User: How can a small helical binder grip a site where greasy side chains lie among charged and polar ones? My target is the bacterial growth inhibitor PemK.

Target: MSLPKPIPGLVISYSYLWVREYGKGAEEGRKSRPCAIVAARRIVEGREVVTVVPITHSAPADPVDAVEIPAQLKAHLGLDETPSWIVVTETNDFLWPGPDLRPIAGSKPSRFDYGMLPPRFYAYLRDRILQAHASRTLQQVRRTE

Starting 70-residue minibinder: NNMTHEEFVEKAAQEMADKMKELGIPKDKIDDFRKWFLKFFGYGNNAEEPEKRKEIMKLVKKVLEMLKKQ

Backbone model:
């Protein structure tokens, strides 16, 4: 029943708000989806700022925009068998746990996470996101509390 | 290597900032990139691994090459 600690590499169930939808005035994501925590920073005792990237079944138009999740890793995390990608060109930032952290549908007791990315896969993902930032392609959505 | 992880990351961040300055990148963009660099490497789980230092330096070199093309 307790919430997990927000650590880099943790995959959570989160109501992600896409940059495109945010630009049209949306203030909430349309549904929850798996999202990977890629950074967490403590700012005050007991509070963390968390950065997440979304997982989607939509294949990227350009391979540099996303990282495909290997099928074996998807099975380990309990995700479905449909091909999935982690989008590396946008993020949501929020104060943990925030109103958009959602329980995984059907979990009993309620769980909010799918587990951890392997360290080498996380490192690759992190590096891809930092490269997108350096090239000015990364876009952030800062979520309200 | 007797340096702590935090000391290594701060030194790498400073080296990156110095080289970005040599390339003429404005201070505000250097500060923003440094903030993101420290977000990914200066915080997180408790693992301190020597192999991570090699990965950090490879990424620094790659980013600097990307910036030189601008």
């Amino acid at each position: 029943m307790s919430l997990p600690k927000p650590i880099p590499g943790l995959v959570i169930s989160y109501s992600y708000l896409w940059v495109r939808e945010y630009g049209k005035g949306a203030e909430e994501g349309r549904k929850s989806r798996p999202c990977a925590i890629v950074a967490a920073r403590r700012i005050v005792e007991g509070r963390e700022v968390v950065t997440v990237v979304p997982i989607t079944h939509s294949a990227p138009a350009d391979p540099v925009d996303a990282v495909e999740i290997p099928a074996q890793l998807k099975a380990h995390l309990g995700l479905d068998e449909t091909p999935s990608w982690i989008v590396v060109t946008e993020t949501n930032d929020f104060l943990w746990p925030g109103p958009d952290l959602r329980p995984i549908a059907g979990s009993k007791p309620s769980r909010f996470d799918y587990g951890m990315l392997p360290p080498r896969f996380y490192a690759y993902l992190r590096d891809r996101i930092l490269q997108a930032h350096a090239s000015r392609t990364l876009q952030q959505v800062r979520r309200t509390e | 290597n007797n340096m702590t992880h935090e000391e290594f990351v701060e030194k790498a961040a400073q080296e990156m900032a110095d080289k970005m300055k040599e390339l003429g990148i404005p201070k505000d963009k250097i500060d923003d990139f440094r903030k993101w660099f420290l977000k990914f490497f200066g915080y997180g789980n408790n693992a301190e691994e020597p192999e991570k230092r090699k990965e950090i330096m490879k990424l620094v070199k790659k980013v600097l090459e990307m910036l030189k093309k601008q």

Reply: It has to cover nonpolar surface without stranding polar groups away from water. Every structure and binding effect here is computed rather than measured. Each design is compared with the parent sequence, meaning the best binder so far.

User: Is p.Phe40Leu an upgrade?

Reply: Yes, a predicted upgrade, and it carries forward. In binder helix 2, leucine touches the same target residues as phenylalanine: Val38, Arg126, Ile129 and Leu130. Binder Phe37 also gains contact with target Leu130, so the smaller side chain may let the helix settle better.

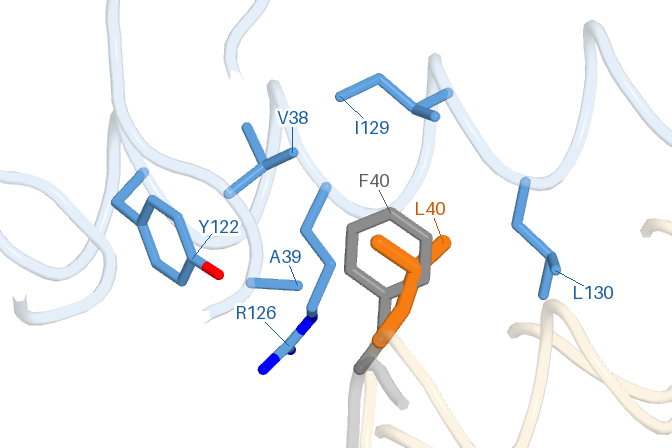
p.Phe40Leu, old side chain gray and new orange, with target residues including Val38, Arg126, Ile129 and Leu130 in blue. Each close-up shows one of several predicted models, with close polar atoms joined by dashes; the text follows the consensus of the predictions, so the two can differ.

User: Could p.Phe37Val boost binding?

Reply: No, it is predicted to reduce binding. Phe37, in binder helix 2, rests against target Leu130, whereas the valine design has no reliable placement. Valine may be too short, and it suits helices less well.

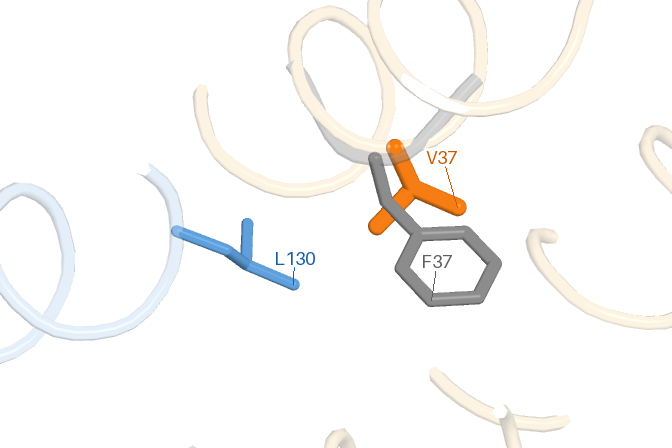
p.Phe37Val beside target Leu130.

User: Could p.Lys39Gly give a tighter hold?

Reply: No, a far looser hold is expected. This helix 2 lysine touches target Ala39, hydrogen-bonds to Thr51 and Gln140, and forms a salt bridge with Asp93. With glycine, no dependable pose emerges, probably because those interactions vanish and the helix becomes floppier.

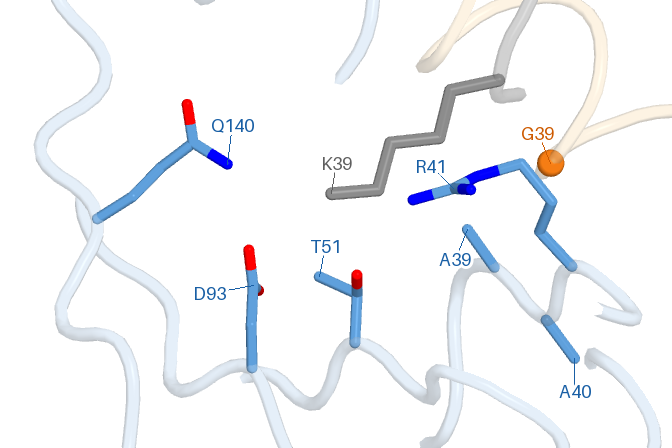
p.Lys39Gly with target Ala39, Thr51, Asp93 and Gln140.

User: Following p.Lys29Arg, how does the binder compare with the parent sequence?

Reply: It is predicted to bind far better, and the replacement stays. In helix 2, lysine makes no consistent contact, but arginine hydrogen-bonds to the backbone of target His133 and Ala134. Its guanidinium group plausibly suits carbonyls exposed near the end of that target helix.

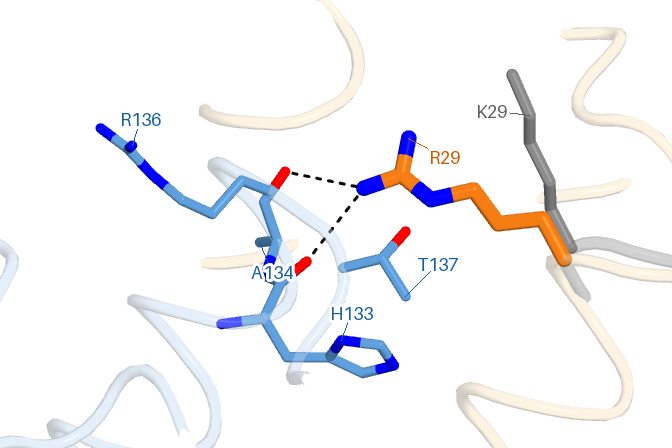
p.Lys29Arg with target His133, Ala134, Arg136 and Thr137.

User: Say we introduce p.Phe41Leu. Gain, loss or no real change?

Reply: A large predicted loss. Phe41, in binder helix 2, lies against target Arg126. Leucine touches both Arg126 and Leu130, but binder Arg29 and Lys62 lose hydrogen bonds to target His133 and Gln131. A flat ring may suit the arginine better.

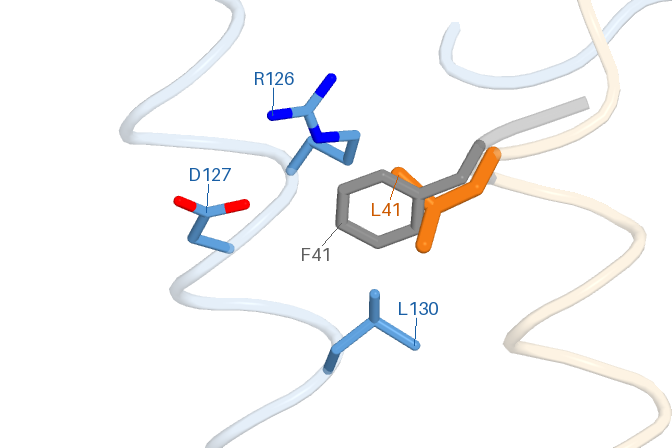
p.Phe41Leu with target Arg126, Asp127 and Leu130.

User: Hypothetically, would p.Phe37Tyr make binding worse or better?

Reply: Far worse, as modelled. Phenylalanine sits against target Leu130, while tyrosine only grazes it. The added hydroxyl may be hard to accommodate beside this nonpolar residue.

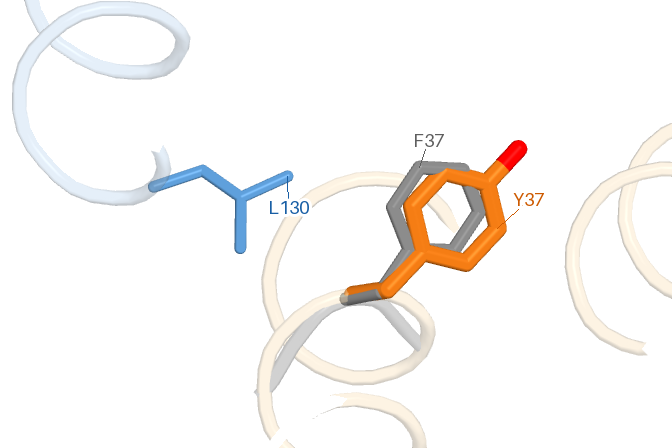
p.Phe37Tyr beside target Leu130.

User: Is p.Ala17Ser an upgrade?

Reply: No, more of a predicted sidegrade, so alanine stays. Neither residue makes lasting target contact from binder helix 1, which probably explains the indifference.

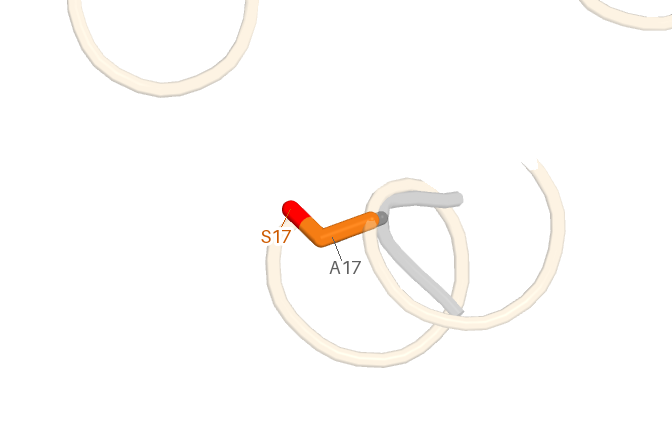
p.Ala17Ser, with no target residue close enough to draw.

User: Could p.Leu40Glu boost binding?

Reply: No, computed binding falls sharply. Leucine nestles among target Val38, Arg126, Ile129 and Leu130, while the glutamate design finds no convincing pose. Burying a charge there probably costs more than the nearby arginine can repay.

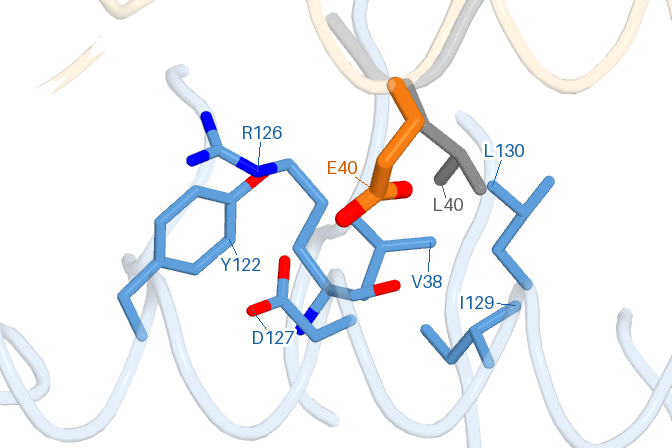
p.Leu40Glu laid onto the parent's pose, with target Val38, Arg126, Ile129 and Leu130.

User: Could p.Tyr43His tighten the hold?

Reply: No, the predicted hold stays similar, and tyrosine remains. From a binder loop it touches target Ile7 and Pro8, whereas histidine has no regular partner. Those contacts seem to contribute little.

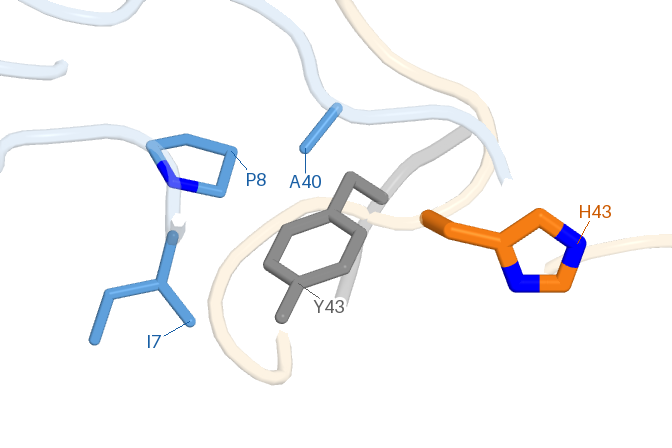
p.Tyr43His with target Ile7, Pro8 and Ala40.

User: Following p.Phe41Asn, how does the design compare?

Reply: It is expected to bind far worse than the parent sequence. Asparagine merely brushes target Arg126, where the ring rests, and Leu130. Binder Arg29 also loses its bond to target His133, and binder Phe37 leaves Leu130, suggesting that the disturbance spreads.

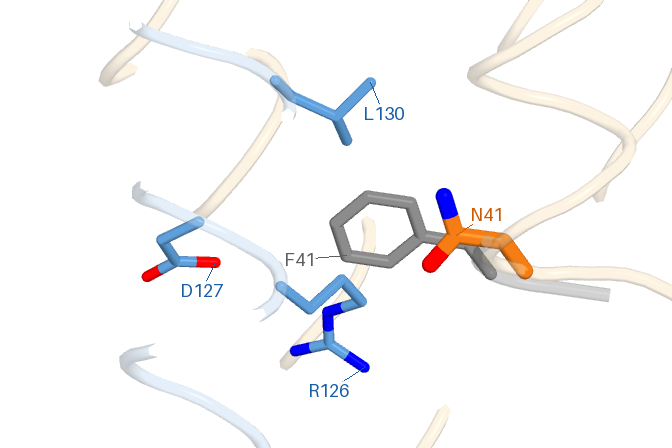
p.Phe41Asn with target Arg126, Asp127 and Leu130.

User: Say we make p.Leu59Phe. Gain, loss or no real change?

Reply: A large computed loss. Leucine, in binder helix 3, meets target Asp127, Leu130 and Gln131; phenylalanine keeps only the first two. Contacts appear elsewhere, including a salt bridge from binder Glu55 to target Arg126, but hydrogen bonds to target His133 and Gln131 disappear. The bulkier ring may displace its neighbours.

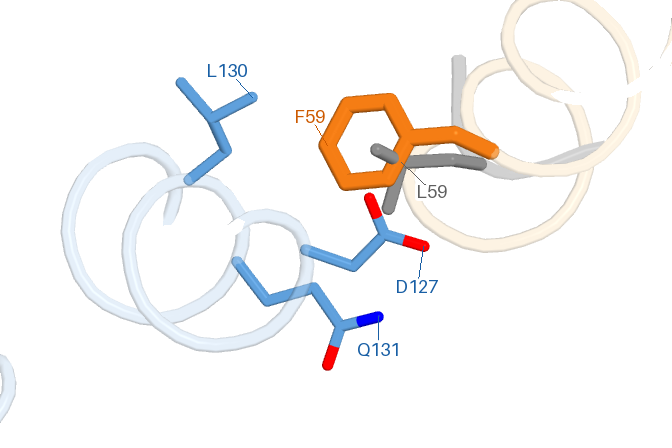
p.Leu59Phe with target Asp127, Leu130 and Gln131.

User: Would p.Phe41Gln make binding worse or better?

Reply: Worse, by prediction. Glutamine keeps the contact with target Arg126, adds Leu130 and hydrogen-bonds to Arg126 and Asp127. However, binder Arg29 and Lys62 each lose a hydrogen bond. The new polar contacts apparently cannot make up for the ring.

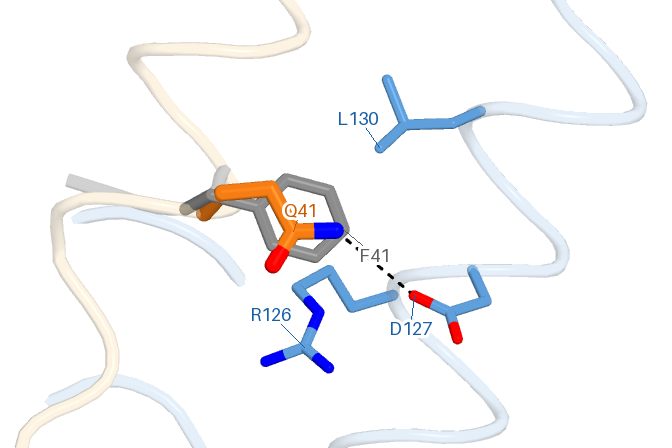
p.Phe41Gln with target Arg126, Asp127 and Leu130.

User: Is p.Trp36Leu an upgrade?

Reply: Yes, a modelled upgrade, which joins the parent sequence. Tryptophan, in helix 2, touches target Thr51, His133 and Leu138; leucine trades Thr51 for Leu130. Binder Glu48 gains a salt bridge with target Arg126, although binder Asp32 and Lys39 each lose a hydrogen bond. Leucine may fit more comfortably between the target's leucines.

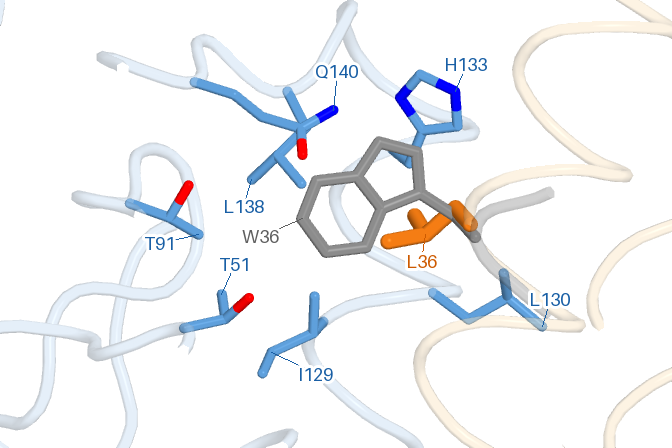
p.Trp36Leu with target Thr51, Leu130, His133 and Leu138.

User: Could p.Phe37Tyr boost binding in this new parent sequence?

Reply: No, predicted binding drops steeply. Tyrosine retains phenylalanine's contact with target Leu130, but the binder shifts, and its Glu48 and Val63 lose contact with target Arg126 and Gln131. Making room for the hydroxyl may force a poorer arrangement.

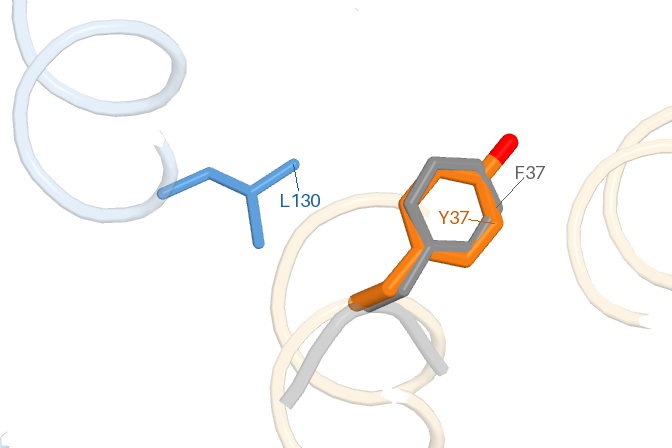
p.Phe37Tyr beside target Leu130.

User: Could p.Leu40Gln give a tighter hold?

Reply: No, a much looser one is predicted. Leucine contacts target Val38, Arg126 and Ile129, while glutamine leaves the binder's placement uncertain. Even an uncharged polar group seems unwelcome here.

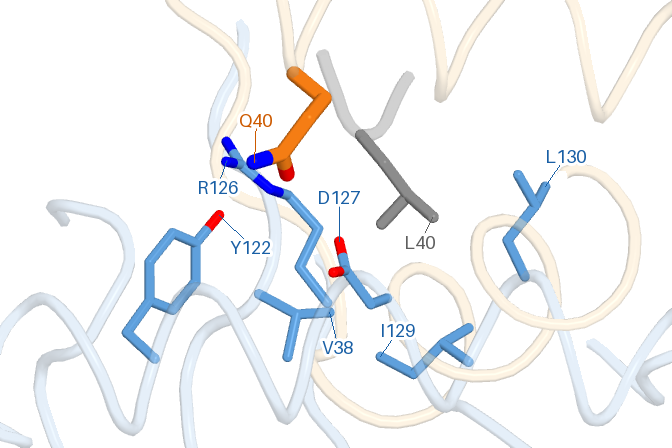
p.Leu40Gln laid onto the parent's pose, with target Val38, Arg126, Ile129 and Leu130.

User: Following p.Leu67Ile, how does the binder compare?

Reply: It is expected to bind comparably, and leucine stays. In helix 3, leucine touches target Ala134, which isoleucine hardly reaches. Binder Glu48 also loses its salt bridge, suggesting that neither contact matters much.

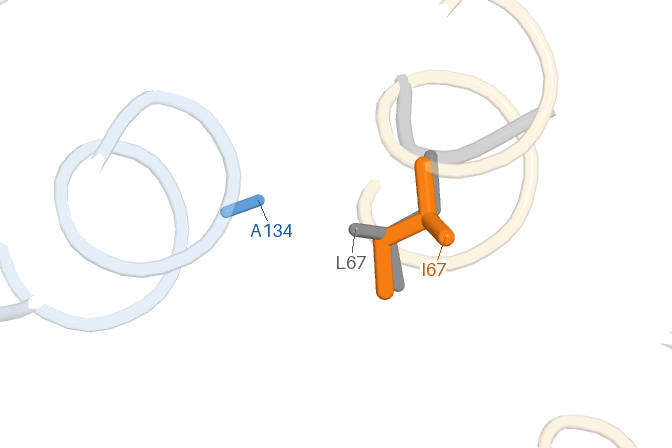
p.Leu67Ile beside target Ala134.

User: Say we introduce p.Leu40Tyr. Gain, loss or no real change?

Reply: A large predicted loss. Tyrosine keeps leucine's partners and adds target Ala39 and Leu130, while binder Val63 and Met66 lose contact with target Leu130 and Ala134. The contacts alone don't settle why, though crowding or a buried hydroxyl could contribute.

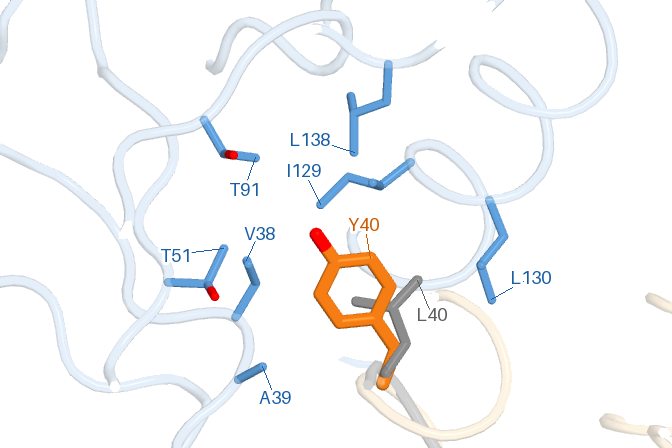
p.Leu40Tyr with target Val38, Ala39, Ile129 and Leu130.

User: Would p.Phe41Asn make the current parent sequence worse or better?

Reply: Far worse in predicted binding. A hydrogen bond to target Arg126 replaces the ring's packing, and binder Leu59 and Val63 lose contact with target Gln131 and Leu130. Again, a polar bond seems a poor substitute for an aromatic face.

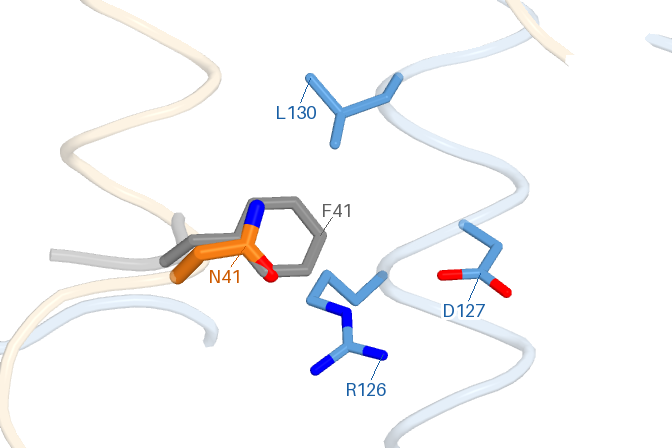
p.Phe41Asn with target Arg126, Asp127 and Leu130.

User: Which design comes out best overall?

Reply: The one combining p.Lys29Arg, p.Trp36Leu and p.Phe40Leu. It is predicted to bind far better than the start, with a confidently modelled interface.

Its sequence: NNMTHEEFVEKAAQEMADKMKELGIPKDRIDDFRKLFLKLFGYGNNAEEPEKRKEIMKLVKKVLEMLKKQ

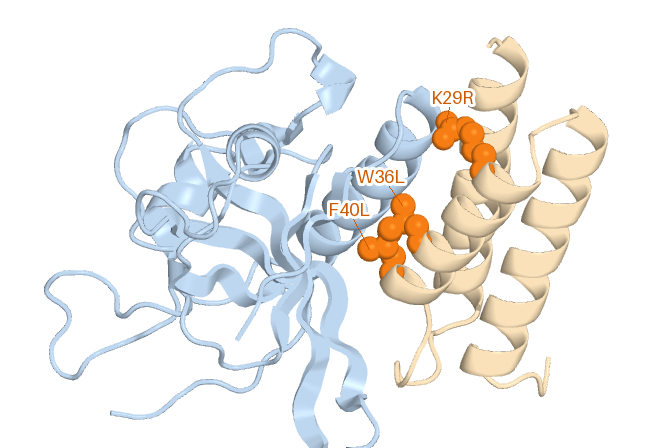
The whole final complex, target pale blue and binder pale orange, with side chains that differ from the start as orange spheres.

User: What does this target want from a binder?

Reply: The predictions favor two binder helices covering the target helix around Leu130, with polar anchors on either side. On the binder, they prefer leucine to the aromatics tried at positions 36, 40 and 59, and phenylalanine at 37 and 41, against target Leu130 and Arg126 respectively. Binder Phe33, Val63 and Met66 add packing, though no replacement tests them.

The favored anchors are long and positively charged: binder Arg29 reaches the target backbone at His133 and Ala134, and binder Lys39 pairs with target Asp93. Binder positions 17, 43 and 67 tolerate the replacements tried.

The predictions argue against polar side chains at binder position 40, valine or tyrosine at 37, glycine at 39, and giving up the ring at 41, even in exchange for new hydrogen bonds.